Scientist: The target is an HTH HARE-type domain-containing protein from Pseudomonadota, possibly a single domain of it, and the binder is a nanobody.

Target sequence: MLVKGQYMTWNRQKSDLEAMMVKVLKKKKKALSLGEVVSAIQKMEPAAFSGKTPTNSLYSIVYRREKRRVENGKQPLFSIEKERNAALYSLNPKCKEIP

Starting nanobody: EVQLVESGGGLVQAGGSLRLSCAASGFTIDRARMDWYRQAPGKQRVVVASINIWGAATYSNSVKGRFTISRDNAKNTVYLQMNSLKPEDTAVYYCAAKVLTGDGTRMESYWGQGTQVTVSS

Modelled complex:
């Protein structure tokens, strides 16, 4: 039997993937590929991803929220740098609001 | 096939303005970091303005306050508004893209052919 609070918490858990990414990047203190971020999140929370494409899922959440931040005049949380053909993610040093 | 086509270059007097355009095809620009580089005769190619995937702009110190990068996602086009032009701004200006793959794991680089900007005193 599902109670209301558990259903609401489950939906909020999916939206917390960005916070887990911040935590991973703070701990590692270096730029990571999105696959490396996903792997680290899965170690912390094995059920964090329910779908077949966890990198797409994480990227979609990050893209939407970052775009909204920039549209609202805020600094993005993350920086993306190209190393060869890899996209590497790190925390944005200009963002003072990273918890 | 990815293409970047610059336009809007030309000859302008010092103190004048130009607007460069970079029309992109083969990807949507909101999935790319878009840069303007310039290369003066005998100098290295250097970045002067960037707009990241999220839409945030950055500038080199030599152009900050005078140049503005912007994008129009509906036209898939990036612009460089260049105001208060100086002879030192004379260069070939290149549009460049670092295009993120759909899963966010890779980026691929592409370059335009460049457009000449000449600022006379």
């Amino acid at each position: 039997m599902l109670v209301k609070g558990q259903y609401m918490t489950w939906n909020r858990q999916k939206s917390d993937l960005e916070a887990m990414m911040v935590k991973v990047l703070k701990k590692k203190k270096k730029a990571l590929s999105l696959g490396e971020v996903v792997s680290a999140i899965q170690k912390m929370e094995p059920a964090a991803f329910s779908g077949k494409t966890p990198t797409n899922s994480l990227y979609s959440i990050v893209y939407r929220r970052e775009k909204r931040r920039v549209e609202n005049g805020k600094q993005p949380l993350f920086s993306i740098e190209k190393e060869r053909n890899a996209a590497l993610y790190s925390l944005n040093p200009k963002c003072k609001e990273i918890p | 096939e990815v293409q970047l086509v610059e336009s809007g270059g030309g000859l302008v007097q010092a103190g004048g303005s130009l607007r460069l355009s970079c029309a992109a095809s083969g990807f949507t620009i909101d999935r790319a970091r878009m840069d303007w580089y310039r290369q003066a005769p005998g100098k290295q190619r250097v970045v002067v303005a960037s707009i990241n995937i999220w839409g945030a702009a950055t500038y080199s110190n030599s152009v900050k306050g005078r140049f503005t990068i912007s994008r129009d996602n509906a036209k898939n086009t990036v612009y460089l508004q260049m105001n208060s032009l100086k002879p030192e701004d004379t260069a070939v200006y290149y549009c460049a893209a670092k295009v993120l793959t759909g899963d966010g794991t890779r980026m691929e680089s592409y370059w335009g052919q460049g457009t000449q900007v000449t600022v006379s005193s």

Where does the nanobody sit?

Colleague: Across a helical face of the target that includes T55, Y59, Y63 and V70, and a neighboring stretch of strands and loop from I80 to Y89. Numbering runs sequentially along each chain, not by an antibody scheme. All structures and binding effects here are computed, so experiments might show something different.

Scientist: The first design is T105→R in CDR3. The threonine rests against target T55 and forms a backbone-to-backbone hydrogen bond with target A87. Is predicted binding up, down or flat?

Colleague: Flat. Arginine keeps both contacts and adds a hydrogen bond to T55, while binder I53 loses its packing against target Y63. The gain and loss may cancel. The starting design remains the current lead.

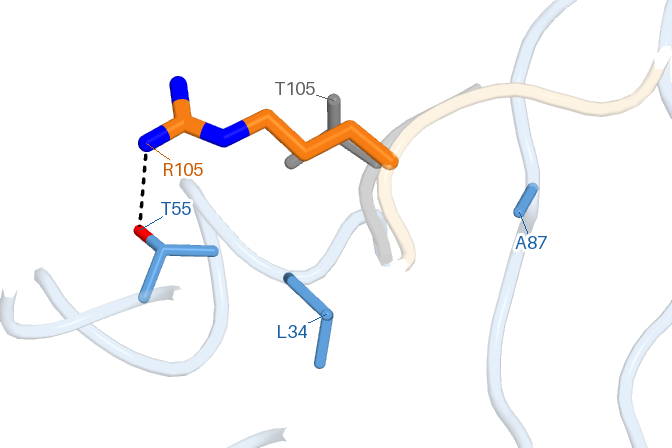
T105→R beside target L34, T55 and A87, with the old side chain gray, the new one orange and target residues blue. Dashes in these pictures mark polar contacts in a single prediction; the discussion ignores those that don't recur across predictions.

Scientist: Next come T58→V in CDR2 and L100→R in CDR3. T58 grazes target K94, and L100 lies against target Y59. Is this design expected to keep, gain or lose binding?

Colleague: Likely to lose a great deal, and no reliable pose emerges. Putting a charge where leucine meets an aromatic ring is a plausible cause, but the two mutations cannot be judged separately. Neither is kept.

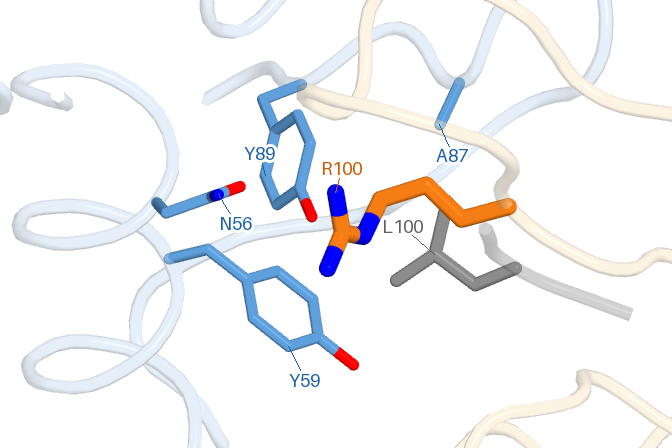
L100→R with target N56, Y59, A87 and Y89.

Scientist: In CDR2, I53 leans on target Y63. Does I53→V strengthen or weaken the modelled complex?

Colleague: It strengthens it, and this becomes the current lead. Valine only brushes target Y59, Y63 and I80, but binder W54 gains a hydrogen bond to the backbone of target F78, and binder D103 now meets target N56. The benefit may come from letting neighbors settle.

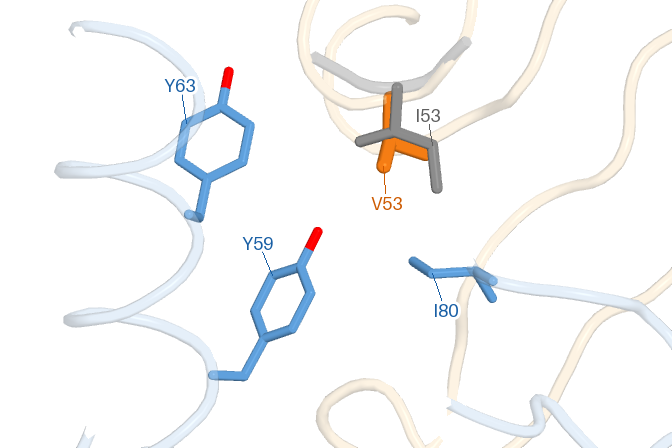
I53→V with target Y59, Y63 and I80.

Scientist: S109 in CDR3 skims target K82. Does S109→R gain or lose affinity compared with the current lead?

Colleague: It loses predicted affinity, so serine stays. Arginine also only skims K82, so the contacts don't explain the drop. Repulsion between the two positive charges is one possibility.

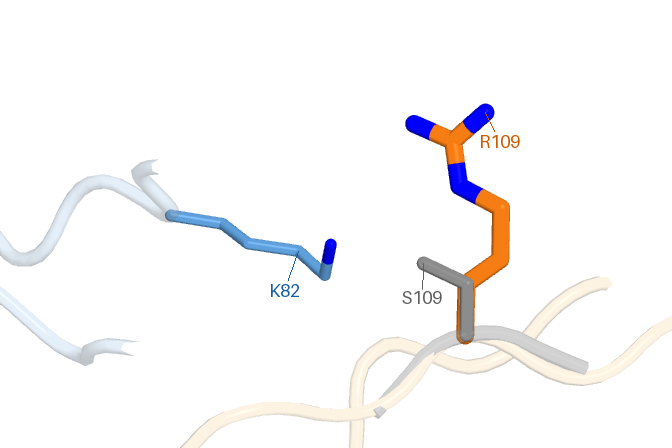
S109→R with target K82.

Scientist: Now G55→Y in CDR2 with T105→K. G55 just reaches target V70, and T105 still contacts target T55 and A87. Is the pair neutral for binding?

Colleague: No, it is predicted to be detrimental, and both are dropped. Tyrosine lies against V70 and lysine keeps the threonine's contacts. However, binder W54 loses target Y59 and its bond to target F78, and binder A56 comes away from V70. The ring may disturb CDR2, though neither mutation can be blamed alone.

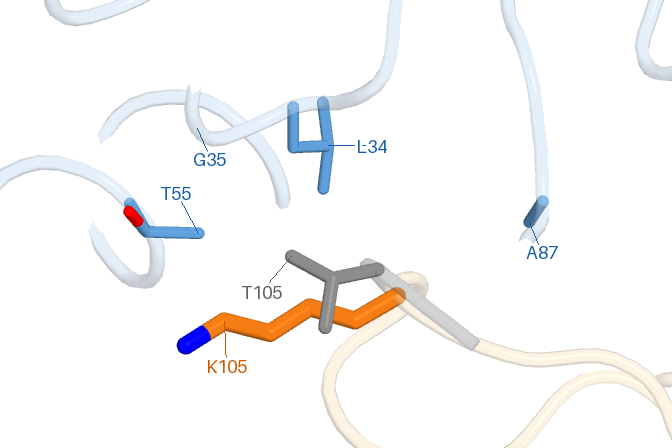
T105→K with target L34, G35, T55 and A87.

Scientist: Binder V53 makes only glancing contact with target Y59, Y63 and I80. Does V53→W cost anything in binding?

Colleague: Yes, predicted binding falls, so valine stays. The new tryptophan presses on I80, but binder W54 loses its packing against target Y59 and V62 and its bond to F78. Such a large ring probably crowds its neighbor.

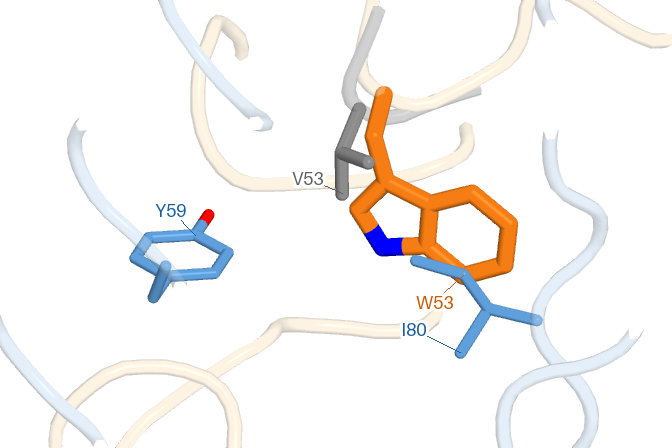
V53→W with target Y59 and I80.

Scientist: R31 in CDR1 lies against target Y59. With R31→Y, is binding up, down or flat?

Colleague: Down in the prediction, and arginine is retained. Tyrosine sits against target Y63 instead, while binder D103 loses target N56 and binder T105 loses target T55. Switching aromatic partners may shift the nanobody enough to loosen CDR3.

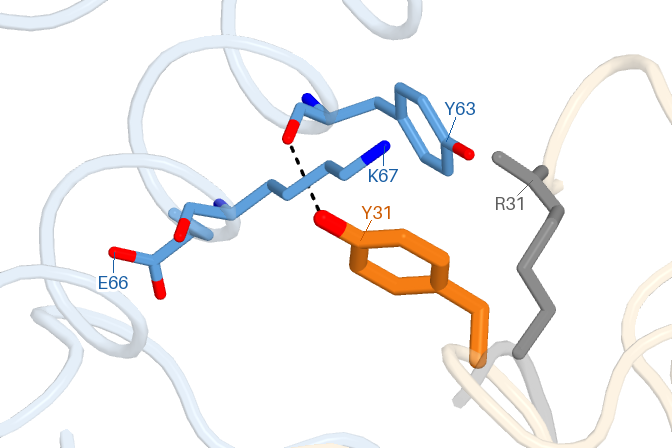
R31→Y with target Y63, E66 and K67, the old binder overlaid on the new pose.

Scientist: Take G55→F with T105→L. The glycine grazes target V70, and the threonine contacts target T55 and A87. Should we expect binding to be kept, gained or lost?

Colleague: Likely kept, with no change of lead. Phenylalanine meets target K67, and leucine adds target L34 to the threonine's contacts. Binder R31 gains a hydrogen bond to target N56, and binder A56 reaches target P76. Binder W54 trades its bond to target F78 for packing there and loses target Y59. The extra contacts seem only to balance the rearrangement.

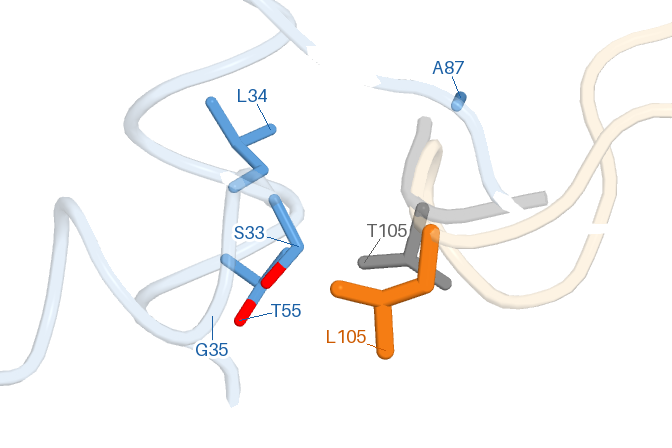
T105→L with target S33, L34, G35, T55 and A87.

Scientist: T105→D replaces the same threonine, next to target T55 and bonded to A87. Does it strengthen or weaken the complex?

Colleague: It is predicted to strengthen it, and joins I53→V in the current lead. Aspartate gives up T55, keeps the A87 bond and forms hydrogen bonds to the backbone of target L34 and G35. These begin a helix, where free backbone NH groups suit a negative charge, which probably explains the gain. Meanwhile, binder W54 packs against target F78 instead of bonding to it, and leaves target Y59 and V62.

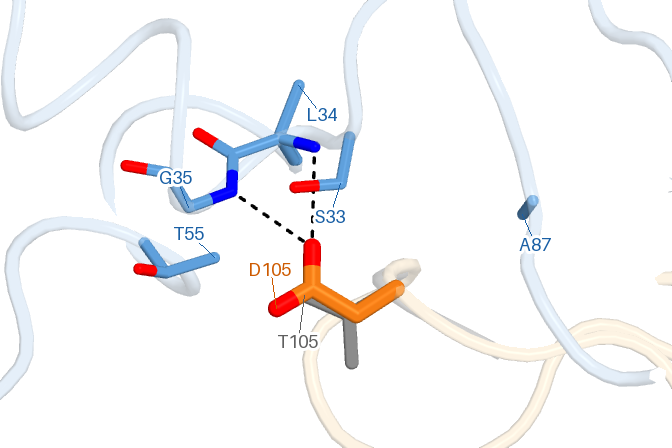
T105→D with target S33, L34, G35, T55 and A87.

Scientist: D30 in CDR1, hydrogen-bonded to target Y63 at the start, now only brushes it. Does D30→F gain or lose affinity against the current lead?

Colleague: It loses computed affinity and is set aside. Phenylalanine packs against Y63, and binder W54 regains target Y59, V62 and the F78 bond in place of its F78 packing. Those contacts don't account for the loss. Aspartate may simply suit a partly exposed position better.

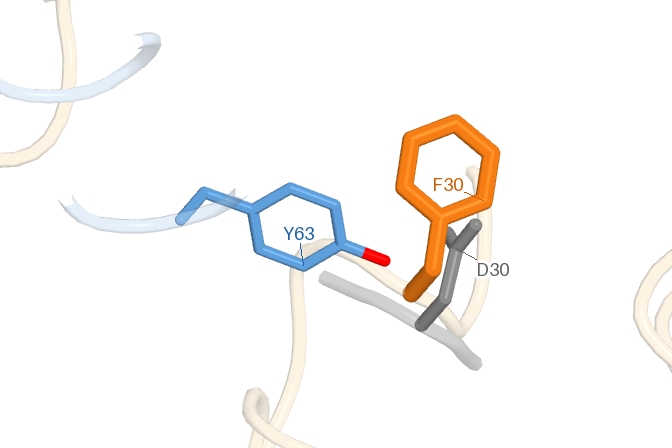
D30→F with target Y63.

Scientist: Next are A56→L in CDR2 and T101→V in CDR3. A56 rests on target V70, while T101 has no consistent target contact. Is this a neutral change?

Colleague: No, it is predicted to be beneficial, and both enter the current lead. Leucine spans target V70 and P76, while valine still has no consistent partner. Better coverage of that nonpolar patch is a likely reason, but an effect of valine on CDR3 shape cannot be excluded.

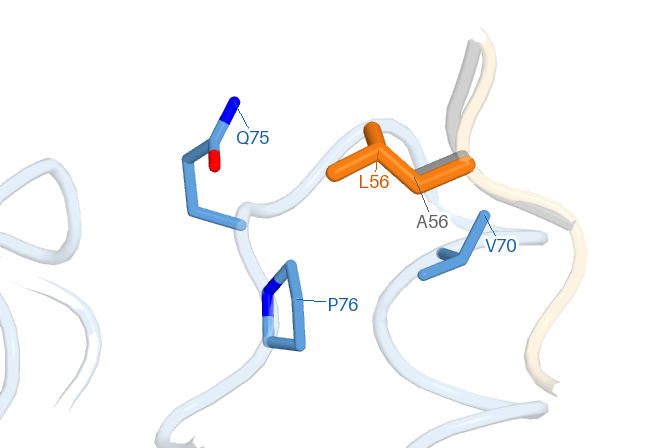
A56→L with target V70, Q75 and P76.

Scientist: The backbone of G104 in CDR3 forms a hydrogen bond to target Y89. Does G104→N cost any binding?

Colleague: No cost, as predicted binding holds, but the current lead stands. Asparagine keeps that bond, adds one to target N56 and lies against target Y59. Binder D103 and R31 lose their respective contacts with those residues, so it appears to take over existing partners.

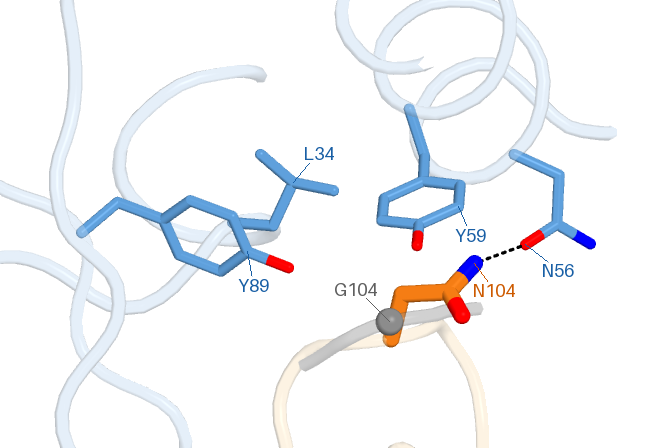
G104→N with target L34, N56, Y59 and Y89.

Scientist: And G104→P, at that same glycine bonded to target Y89: up, down or flat?

Colleague: Modelled binding is flat, and glycine stays. Proline, which has no backbone NH, loses the Y89 bond and rests on target Y59, while binder D103 loses target T55 and N56. The new packing or a stiffer loop may compensate.

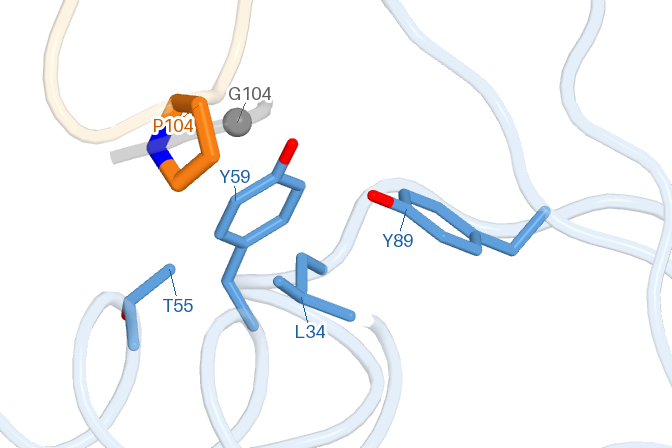
G104→P with target L34, T55, Y59 and Y89.

Scientist: Now V53→I with D103→G in CDR3. V53 skims target Y63 and I80, and D103 sits against target T55 and N56. Is this design expected to keep, gain or lose binding?

Colleague: Likely to lose heavily, so neither is carried forward. Isoleucine returns to Y63, glycine hardly reaches target L34, T55 and N56, and binder R31 loses target Y59. Undoing an earlier gain while removing a contacting side chain may hurt twice, though each mutation's share is unknown.

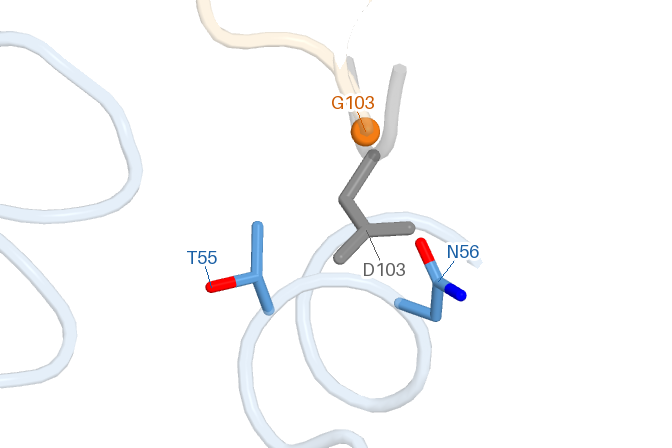
D103→G with target T55 and N56.

Scientist: D103→S alone changes that aspartate against target T55 and N56. Does it strengthen or weaken the complex?

Colleague: Neither, by prediction, and the current lead is unchanged. Serine keeps the T55 contact and forms a hydrogen bond to N56, suggesting that a small polar side chain suffices without the charge.

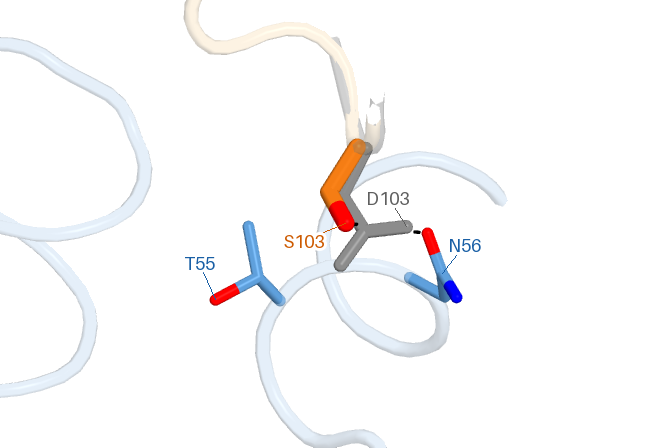
D103→S with target T55 and N56.

Scientist: Consider V53→L with E108→Q in CDR3. V53 lightly contacts target Y63 and I80, and E108 grazes target K82. Is affinity gained or lost relative to the current lead?

Colleague: Neither. Predicted affinity is conserved, and the pair is not adopted. Leucine packs against target Y59 and Y63, and glutamine still grazes K82. Unless the mutations offset each other, shape matters at position 53 as well as size, since leucine is as large as isoleucine.

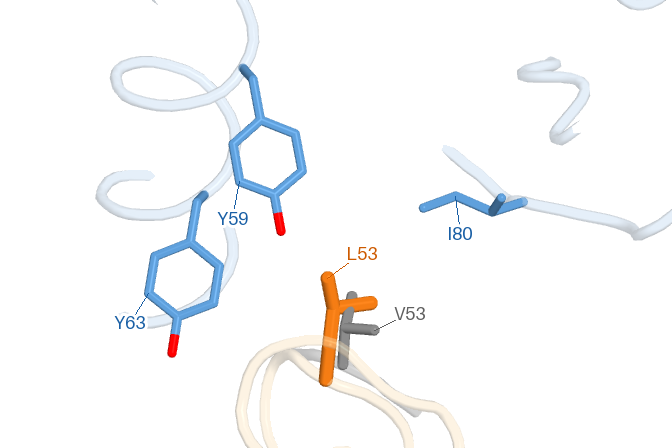
V53→L with target Y59, Y63 and I80.

Scientist: Which design is best overall?

Colleague: The one carrying I53→V, A56→L, T101→V and T105→D. It is predicted to bind far better than the start, with a confidently modelled interface.

Final nanobody: EVQLVESGGGLVQAGGSLRLSCAASGFTIDRARMDWYRQAPGKQRVVVASINVWGLATYSNSVKGRFTISRDNAKNTVYLQMNSLKPEDTAVYYCAAKVLVGDGDRMESYWGQGTQVTVSS

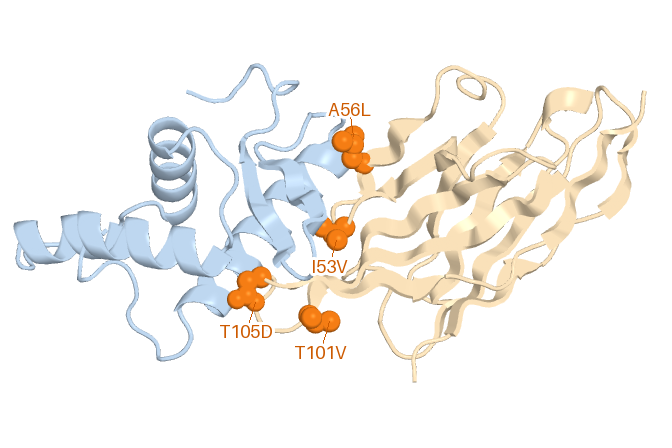
The whole final complex, with the target pale blue, the binder pale orange and side chains that differ from the start as orange spheres.

Scientist: What does this target want from a binder?

Colleague: The predictions favor nonpolar packing from CDR2, with W54 against target Y63, E66, P76, F78 and I80, and L56 over target V70 and P76. Binder R31 and L100 cover target Y59, while binder K98 and M107 meet target K82. CDR3 adds backbone hydrogen bonds from G104, D105 and M107 to target Y89, A87 and N85, respectively.

They also favor valine at binder position 53, with leucine apparently tolerated, and a small polar side chain at 103. Aspartate does best at 105, although its bonds to target L34 and G35 are not evident in the final model. Position 104 accepts glycine, asparagine or proline.

They disfavor tryptophan at 53, phenylalanine at 30, tyrosine at 31 and arginine at 109. Arginine at 100, glycine at 103 and tyrosine at 55 are suspect, but appear only in paired mutations. Throughout, a new contact tends to bring no predicted gain when it displaces a neighbor's.